Student: The target is a putative pterin-4-alpha-carbinolamine dehydratase.

Target sequence: MNKSREDLVVQKCVPCEGGIPPLDESQIKGYLPAVPSWELLEKEPKSIQKTFEFKDFEHAIEFVNEVAELAEDEGHHPDILIRWNKVTLTLYTHAIKGLHENDFILAAKIDSLFE

Starting minibinder: QRERYRLRAENPATVELARESFARFGGPTNRVMTIRRLVRIFERAGDPIPAELERLRENPRLVRVRILDDGTIEVEVLDQ

The two are predicted to dock like this:
Amino acid sequence: MNKSREDLVVQKCVPCEGGIPPLDESQIKGYLPAVPSWELLEKEPKSIQKTFEFKDFEHAIEFVNEVAELAEDEGHHPDILIRWNKVTLTLYTHAIKGLHENDFILAAKIDSLFE
Amino acid sequence: QRERYRLRAENPATVELARESFARFGGPTNRVMTIRRLVRIFERAGDPIPAELERLRENPRLVRVRILDDGTIEVEVLDQ
């Protein structure tokens, strides 16, 4: 069953200590429609990635700070790459070396901050 | 379905700062943000933090913030 952005945004990230397998291909396909602008990177460990573009550096940094606030609240954190007015966010769950529902929950919430 | 709160800012600068945030990232009438961000807007304006926001800080939430026609700040909680 495909997820919507609203299905994910209402949820909270949960601690992931590892010891479970990452999401399989069928599960990932169910989540991707909720975050359609995020690219699935197939190279192991699988991740999802999105680049956001801003008017200038100050706007990019403001967005990064909002993402940081959200990430702290959720206890789940993206890799953040800042290149002037572009911010690239990469999500995966290190403890399981792959994708977890948290990655999609956080991506959906990040999309809501931007839009 | 979702929790909603209507907040009155004592300092008009609070509404102005919220509108600036809208102009940067969201639509002209509303924006999604964390409770931490909303509290910071009140703090920067020198406005007392409403009791409703203090309660939401205890279990941080993602919210949609709207400025209504009368200047009321409407806060809709998006997550559980």

All structures and outcomes here are computed predictions, not laboratory measurements.

The first round makes binder edits F25H and G26V. F25 packs against the target's F54, E62 and F63, while G26 grazes its E115. How does predicted affinity change?

Tutor: It holds about steady, so the working design stays. H25 rests on target F114 and hydrogen-bonds to its backbone, while V26 finds no stable partner. Binder R24 loses target H59, and binder R37 its salt bridge to E66. Gains and losses may cancel.

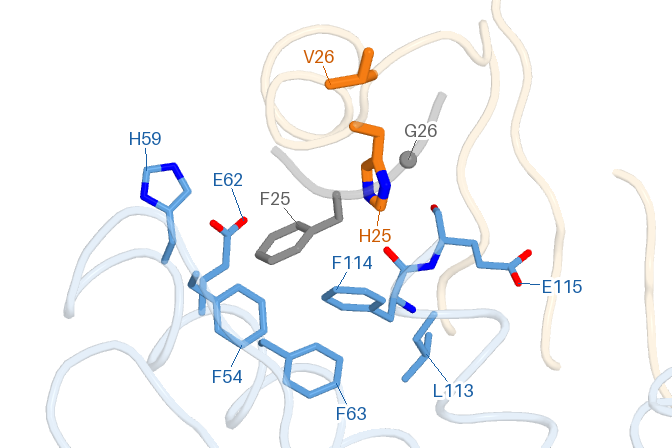
F25H and G26V near target F54, E62, F63 and F114, with old side chains gray, new ones orange and target residues blue. Only one of the repeated predictions is pictured each time, with dashes for its possible hydrogen bonds; some don't hold up in repeat predictions, and the text doesn't count them.

Student: Binder R2 salt-bridges to target E6, and M33 brushes target L113. My colleague thinks R2N with M33E will be predicted to bind more poorly. Is that so?

Tutor: Yes, far more poorly by prediction, with no reliable pose. Losing a positive charge and adding a negative one probably suits this acidic surface badly.

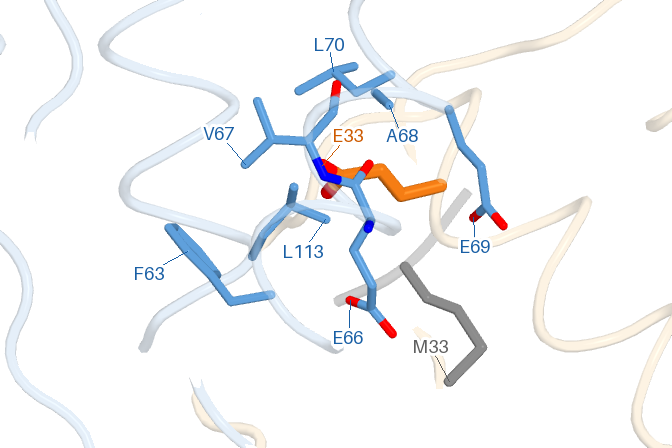
M33E, overlaid on the earlier pose, near target E66, L70 and L113.

Student: What do F25L and V32L do to the complex? F25 sits against target F54, E62 and F63, and V32 against target S112.

Tutor: They greatly weaken it in the model, leaving its geometry uncertain. Leucine may crowd position 32 or suit the strand less than valine, but either edit could be responsible.

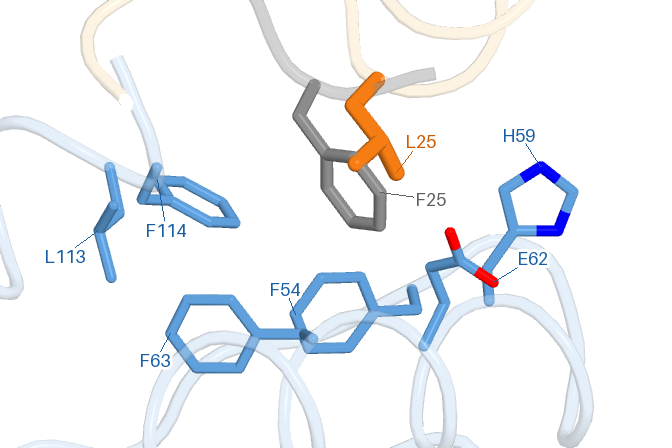
F25L, overlaid on the earlier pose, near target F54, E62 and F63.

Student: R24 leans on target H59, and L78 skims target V9 and V10. Do R24Y and L78M leave predicted binding intact?

Tutor: No, they impair predicted binding. Y24 keeps H59 and hydrogen-bonds to target E58, and M78 skims V10. But the binder's tail loosens, which may outweigh that gain: D79 loses target K12, and Q80 its backbone bond to V10.

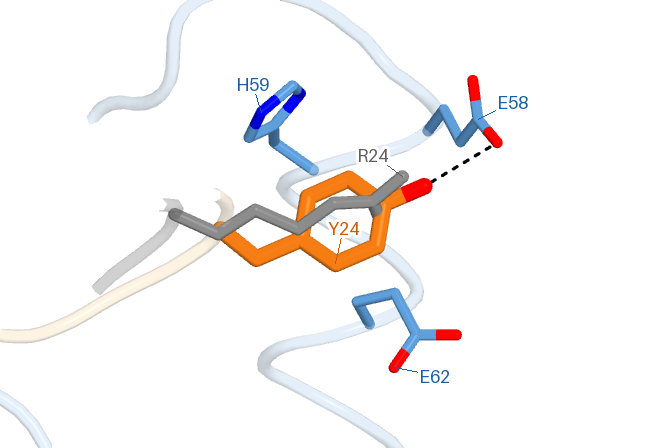
R24Y beside target E58, H59 and E62.

Student: How does predicted affinity respond to V32F alone, at the contact with target S112?

Tutor: It falls sharply, and no trustworthy pose emerges. The ring is probably too large for the space.

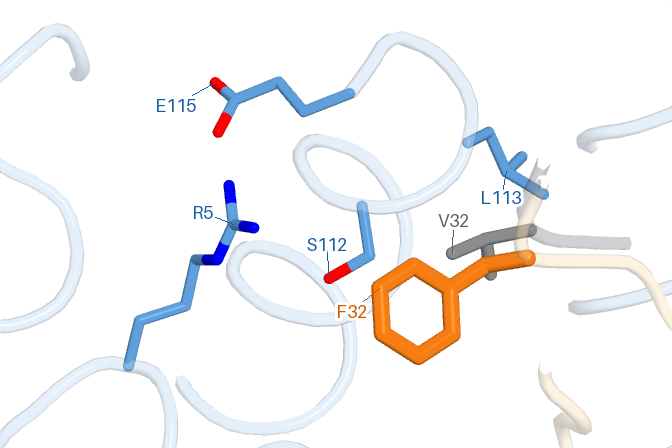
V32F near target S112 and L113.

Student: Is F25Y with T34S predicted to bind more poorly? F25 has its F54, E62 and F63 contacts, while T34 hydrogen-bonds to target E69 and packs against E69 and L70.

Tutor: Yes, much more poorly in the prediction, with no dependable placement. Serine lacks a methyl that may pack against L70, and tyrosine adds a hydroxyl to accommodate. Their effects can't be separated.

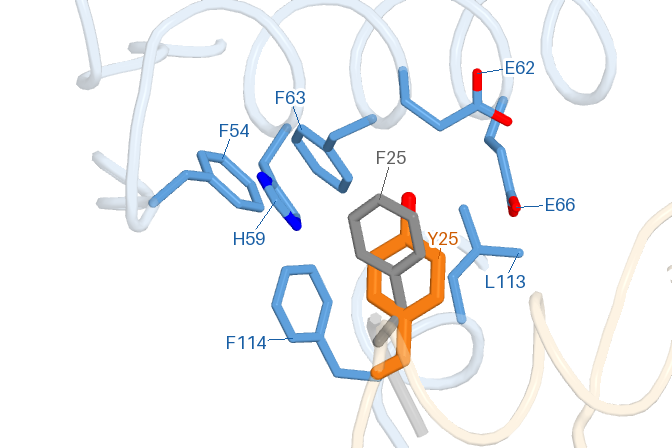
F25Y near target F54, E62 and F63.

Student: What do R2I and D79R do? R2 pairs with target E6. D79 packs against target V10 and K12 and salt-bridges to K12 and K109, though it lies near E74.

Tutor: They weaken the predicted complex, and the pose is uncertain. Both remove salt bridges, and arginine at 79 would face two lysines, perhaps outweighing any relief near E74.

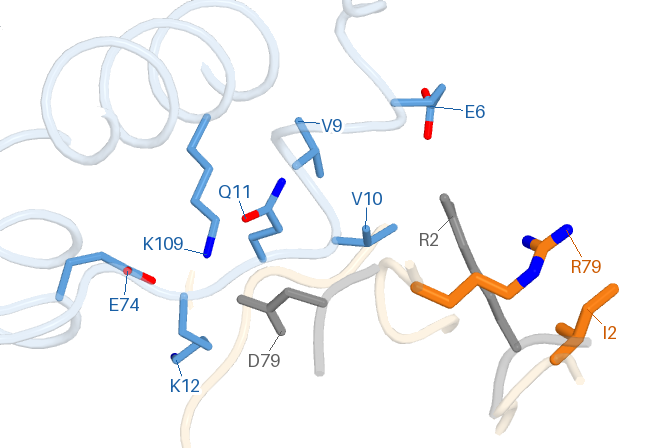
D79R and R2I, overlaid on the earlier pose, near target E6, K12, E74 and K109.

Student: M33 lightly touches target L113, and L62 packs against target K109. Does modelled binding survive M33R with L62S?

Tutor: No, predicted binding is badly impaired, with no convincing pose. Serine may be too short to cover the lysine's hydrocarbon stem, and a charge of either sign may be unwelcome at 33.

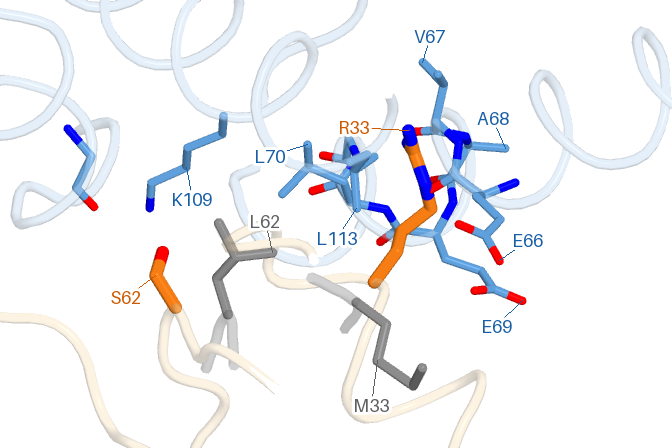
M33R and L62S, overlaid on the earlier pose, near target L70, K109 and L113.

Student: What happens to predicted affinity with just F25W, replacing the ring against target F54, E62 and F63?

Tutor: It drops steeply, and the binder has no settled position. Tryptophan's double ring may simply not fit.

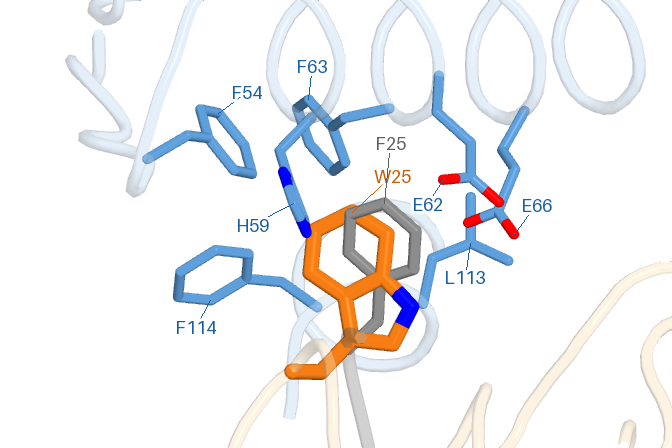
F25W near target F54, E62 and F63.

Student: Is V32P, again at the contact with target S112, expected to be a poorer binder than the working design?

Tutor: Yes, it is predicted to be far poorer, without a credible pose. Proline lacks a backbone NH and likely distorts the strand.

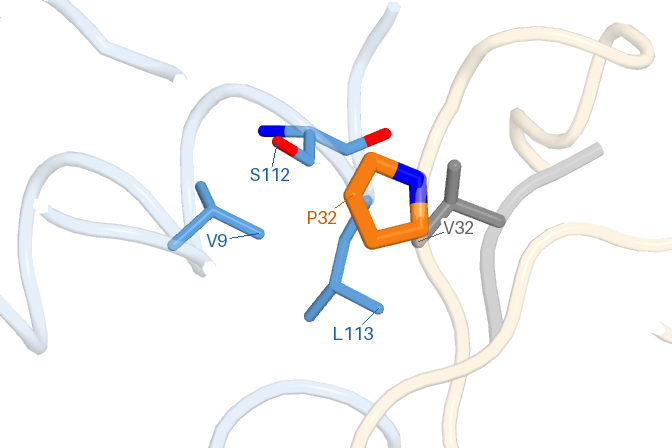
V32P, overlaid on the earlier pose, near target S112 and L113.

Student: R31 salt-bridges to target E66, and D79 to target K12 and K109. What do R31Y and D79A do to the complex?

Tutor: They weaken it greatly in the model, and the pose is unresolved. Neither replacement is charged, so lost ion pairs are a plausible cause.

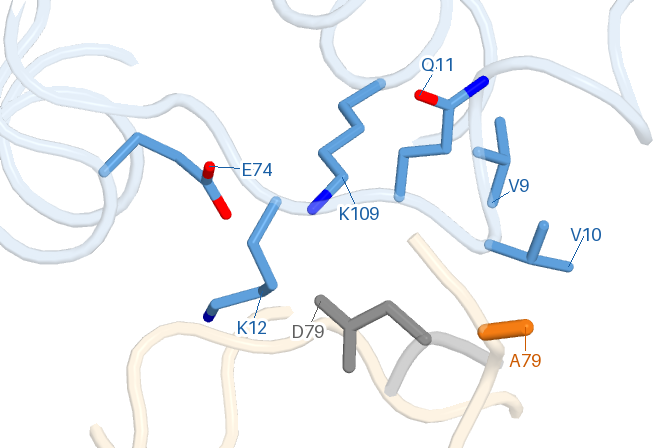
D79A, overlaid on the earlier pose, near target V10, K12 and K109.

Student: Do A18L and F25K leave computed binding intact? A18 has no steady target contact, while F25 lies against target F54, E62 and F63.

Tutor: Yes, and predicted binding improves, making this the working design. L18 still has no partner, but K25 packs against target F114 and E115. Binder R24 gains a hydrogen bond to target L113's backbone, while R37 loses its E66 bridge. A flexible, positive side chain may suit the target's acidic chain end, though A18L could contribute.

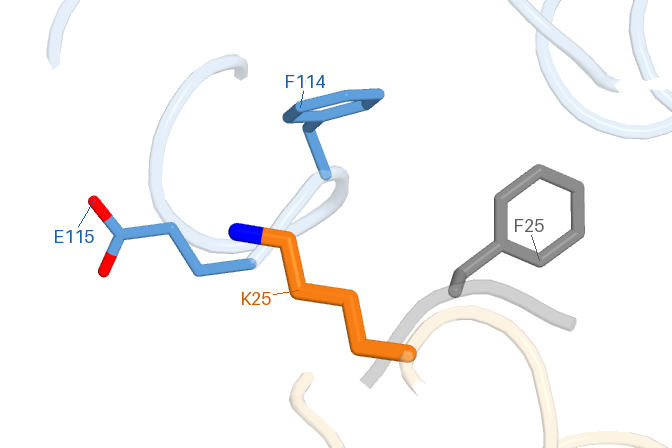
F25K beside target F114 and E115, with the old binder overlaid on the new pose.

Student: K25 now rests on target F114 and E115, and R37 salt-bridges to target E62 and E69. How do K25W and R37A change predicted affinity?

Tutor: It falls a long way, with no reliable pose. Tryptophan already fared badly at 25, and alanine cannot pair with the glutamates, so both may cost.

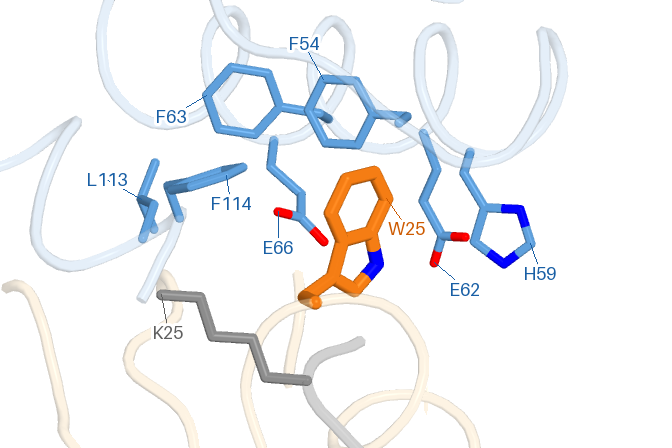
K25W, overlaid on the earlier pose, near target F54, E62 and F114.

Student: N30 makes no steady contact with the target. Is N30P predicted to bind more poorly?

Tutor: Yes, far more poorly, the model predicts. P30 has no partner either. Binder R37 regains target E66, but V32 loses a contact with target L113, P60 its backbone bond to K12, and D79 its packing on V10. Proline may bend the strand and shift the interface.

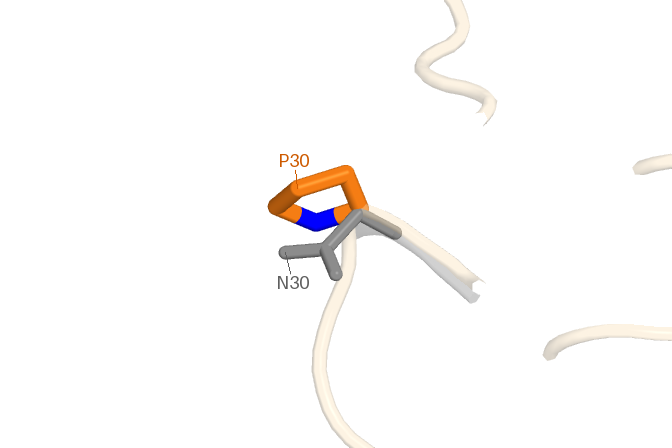
N30P, with no target residue close enough to draw.

Student: What about K25W with R37T, replacing the same contacts with target F114, E115, E62 and E69?

Tutor: The modelled complex is much weaker and its pose unclear. Threonine cannot form salt bridges either, but the accompanying tryptophan obscures R37's own importance.

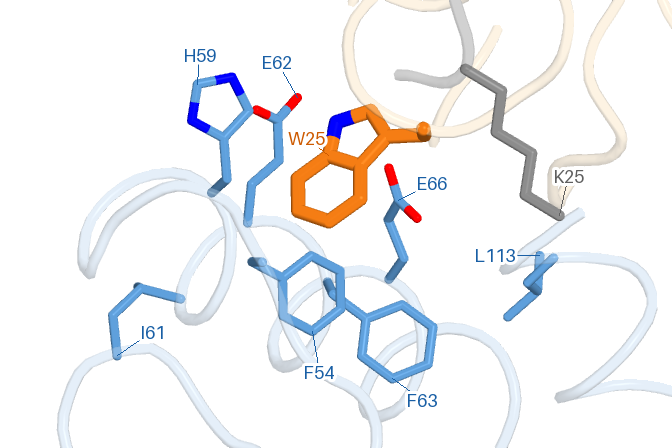
K25W, overlaid on the earlier pose, near target F54, E62 and F63.

Student: Neither T29, in a loop, nor I35, in a helix, steadily touches the target. Do T29S and I35V preserve modelled binding?

Tutor: Yes, predicted binding improves, and both join the working design. Neither new residue engages the target, and binder V32 loses its L113 contact, so the contacts don't explain the gain.

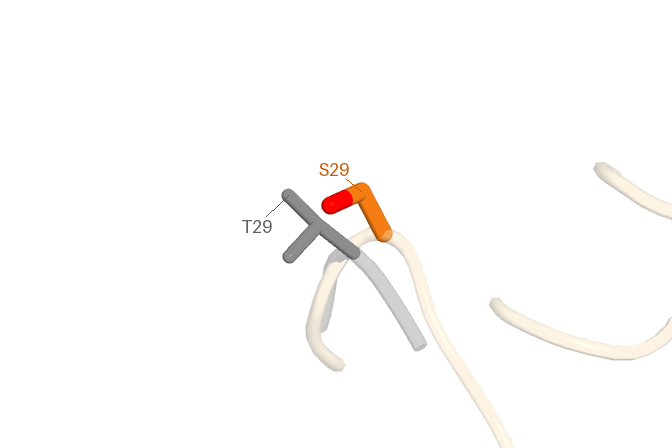
T29S, with no target residue close enough to draw.

Student: R24 now salt-bridges to target E66, and T34 packs against target E69 and L70. How does predicted affinity respond to R24I with T34K?

Tutor: It drops sharply, leaving no dependable pose. Isoleucine gives up the charge, and lysine may be too long for threonine's spot despite the nearby acids.

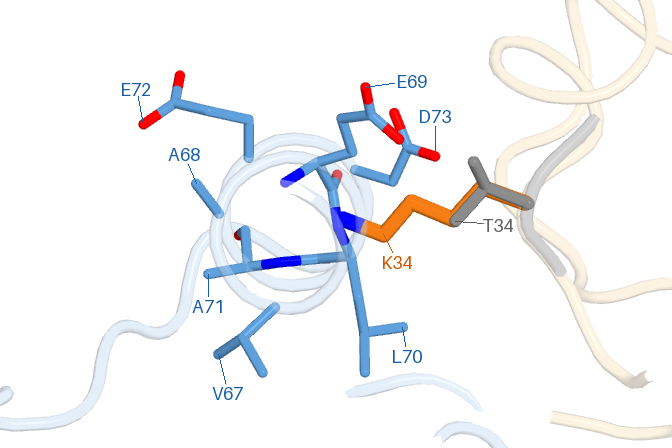
T34K, overlaid on the earlier pose, near target E69, L70 and D73.

Student: P60 makes a backbone hydrogen bond to target K12 and packs against target D73. Is P60A predicted to bind more poorly?

Tutor: No, it is predicted to bind more strongly and becomes the working design. A60 keeps both contacts, and binder R37 gains a salt bridge to target E62. A less rigid loop may let the binder settle better.

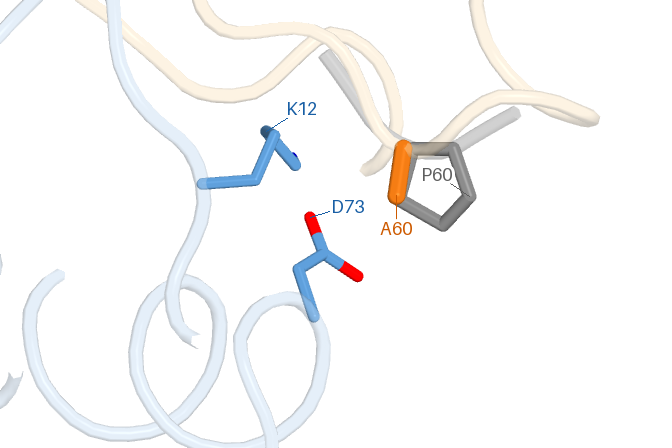
P60A beside target K12 and D73.

Student: Which design is best overall, and what does this target want?

Tutor: The best carries A18L, F25K, T29S, I35V and P60A. It has a confidently modelled interface and far stronger predicted binding than the start.

Final sequence: QRERYRLRAENPATVELLRESFARKGGPSNRVMTVRRLVRIFERAGDPIPAELERLRENARLVRVRILDDGTIEVEVLDQ

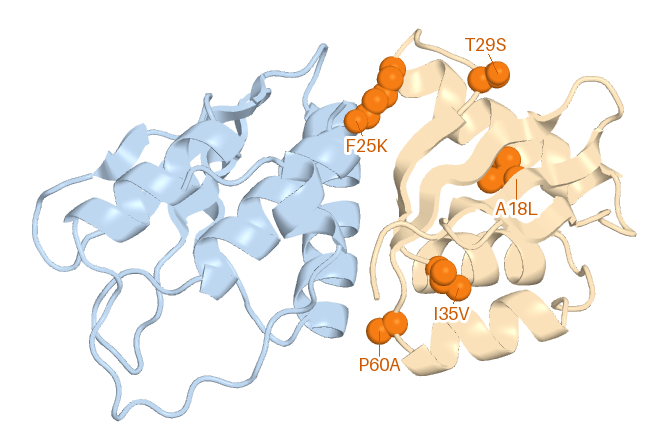
The final complex, with the target pale blue, the binder pale orange and changed side chains as orange spheres.

Tutor: The predictions favor positive side chains facing the target's acidic helix. Binder R31 pairs with E66, R36 with D73, R37 with E62 and E69, and R40 with E69. At the binder's tail they favor an acid, D79, against target K12 and K109, with Q80's backbone bonded to target V10.

Modest side chains supply the packing: binder V32 against S112 and L113, T34 against L70, L62 against K109, and A60 against D73, with its backbone bonded to K12. Much of this rests on modelled contacts or paired edits, so individual contributions remain uncertain. Position 25 accepts histidine or lysine in the pairs tried, though K25 has no steady contact in the final model.

The clearest things to avoid are tryptophan at 25, a bulky ring at 32, and proline at strand positions 30 and 32. The predictions also lean against removing the charges that form salt bridges.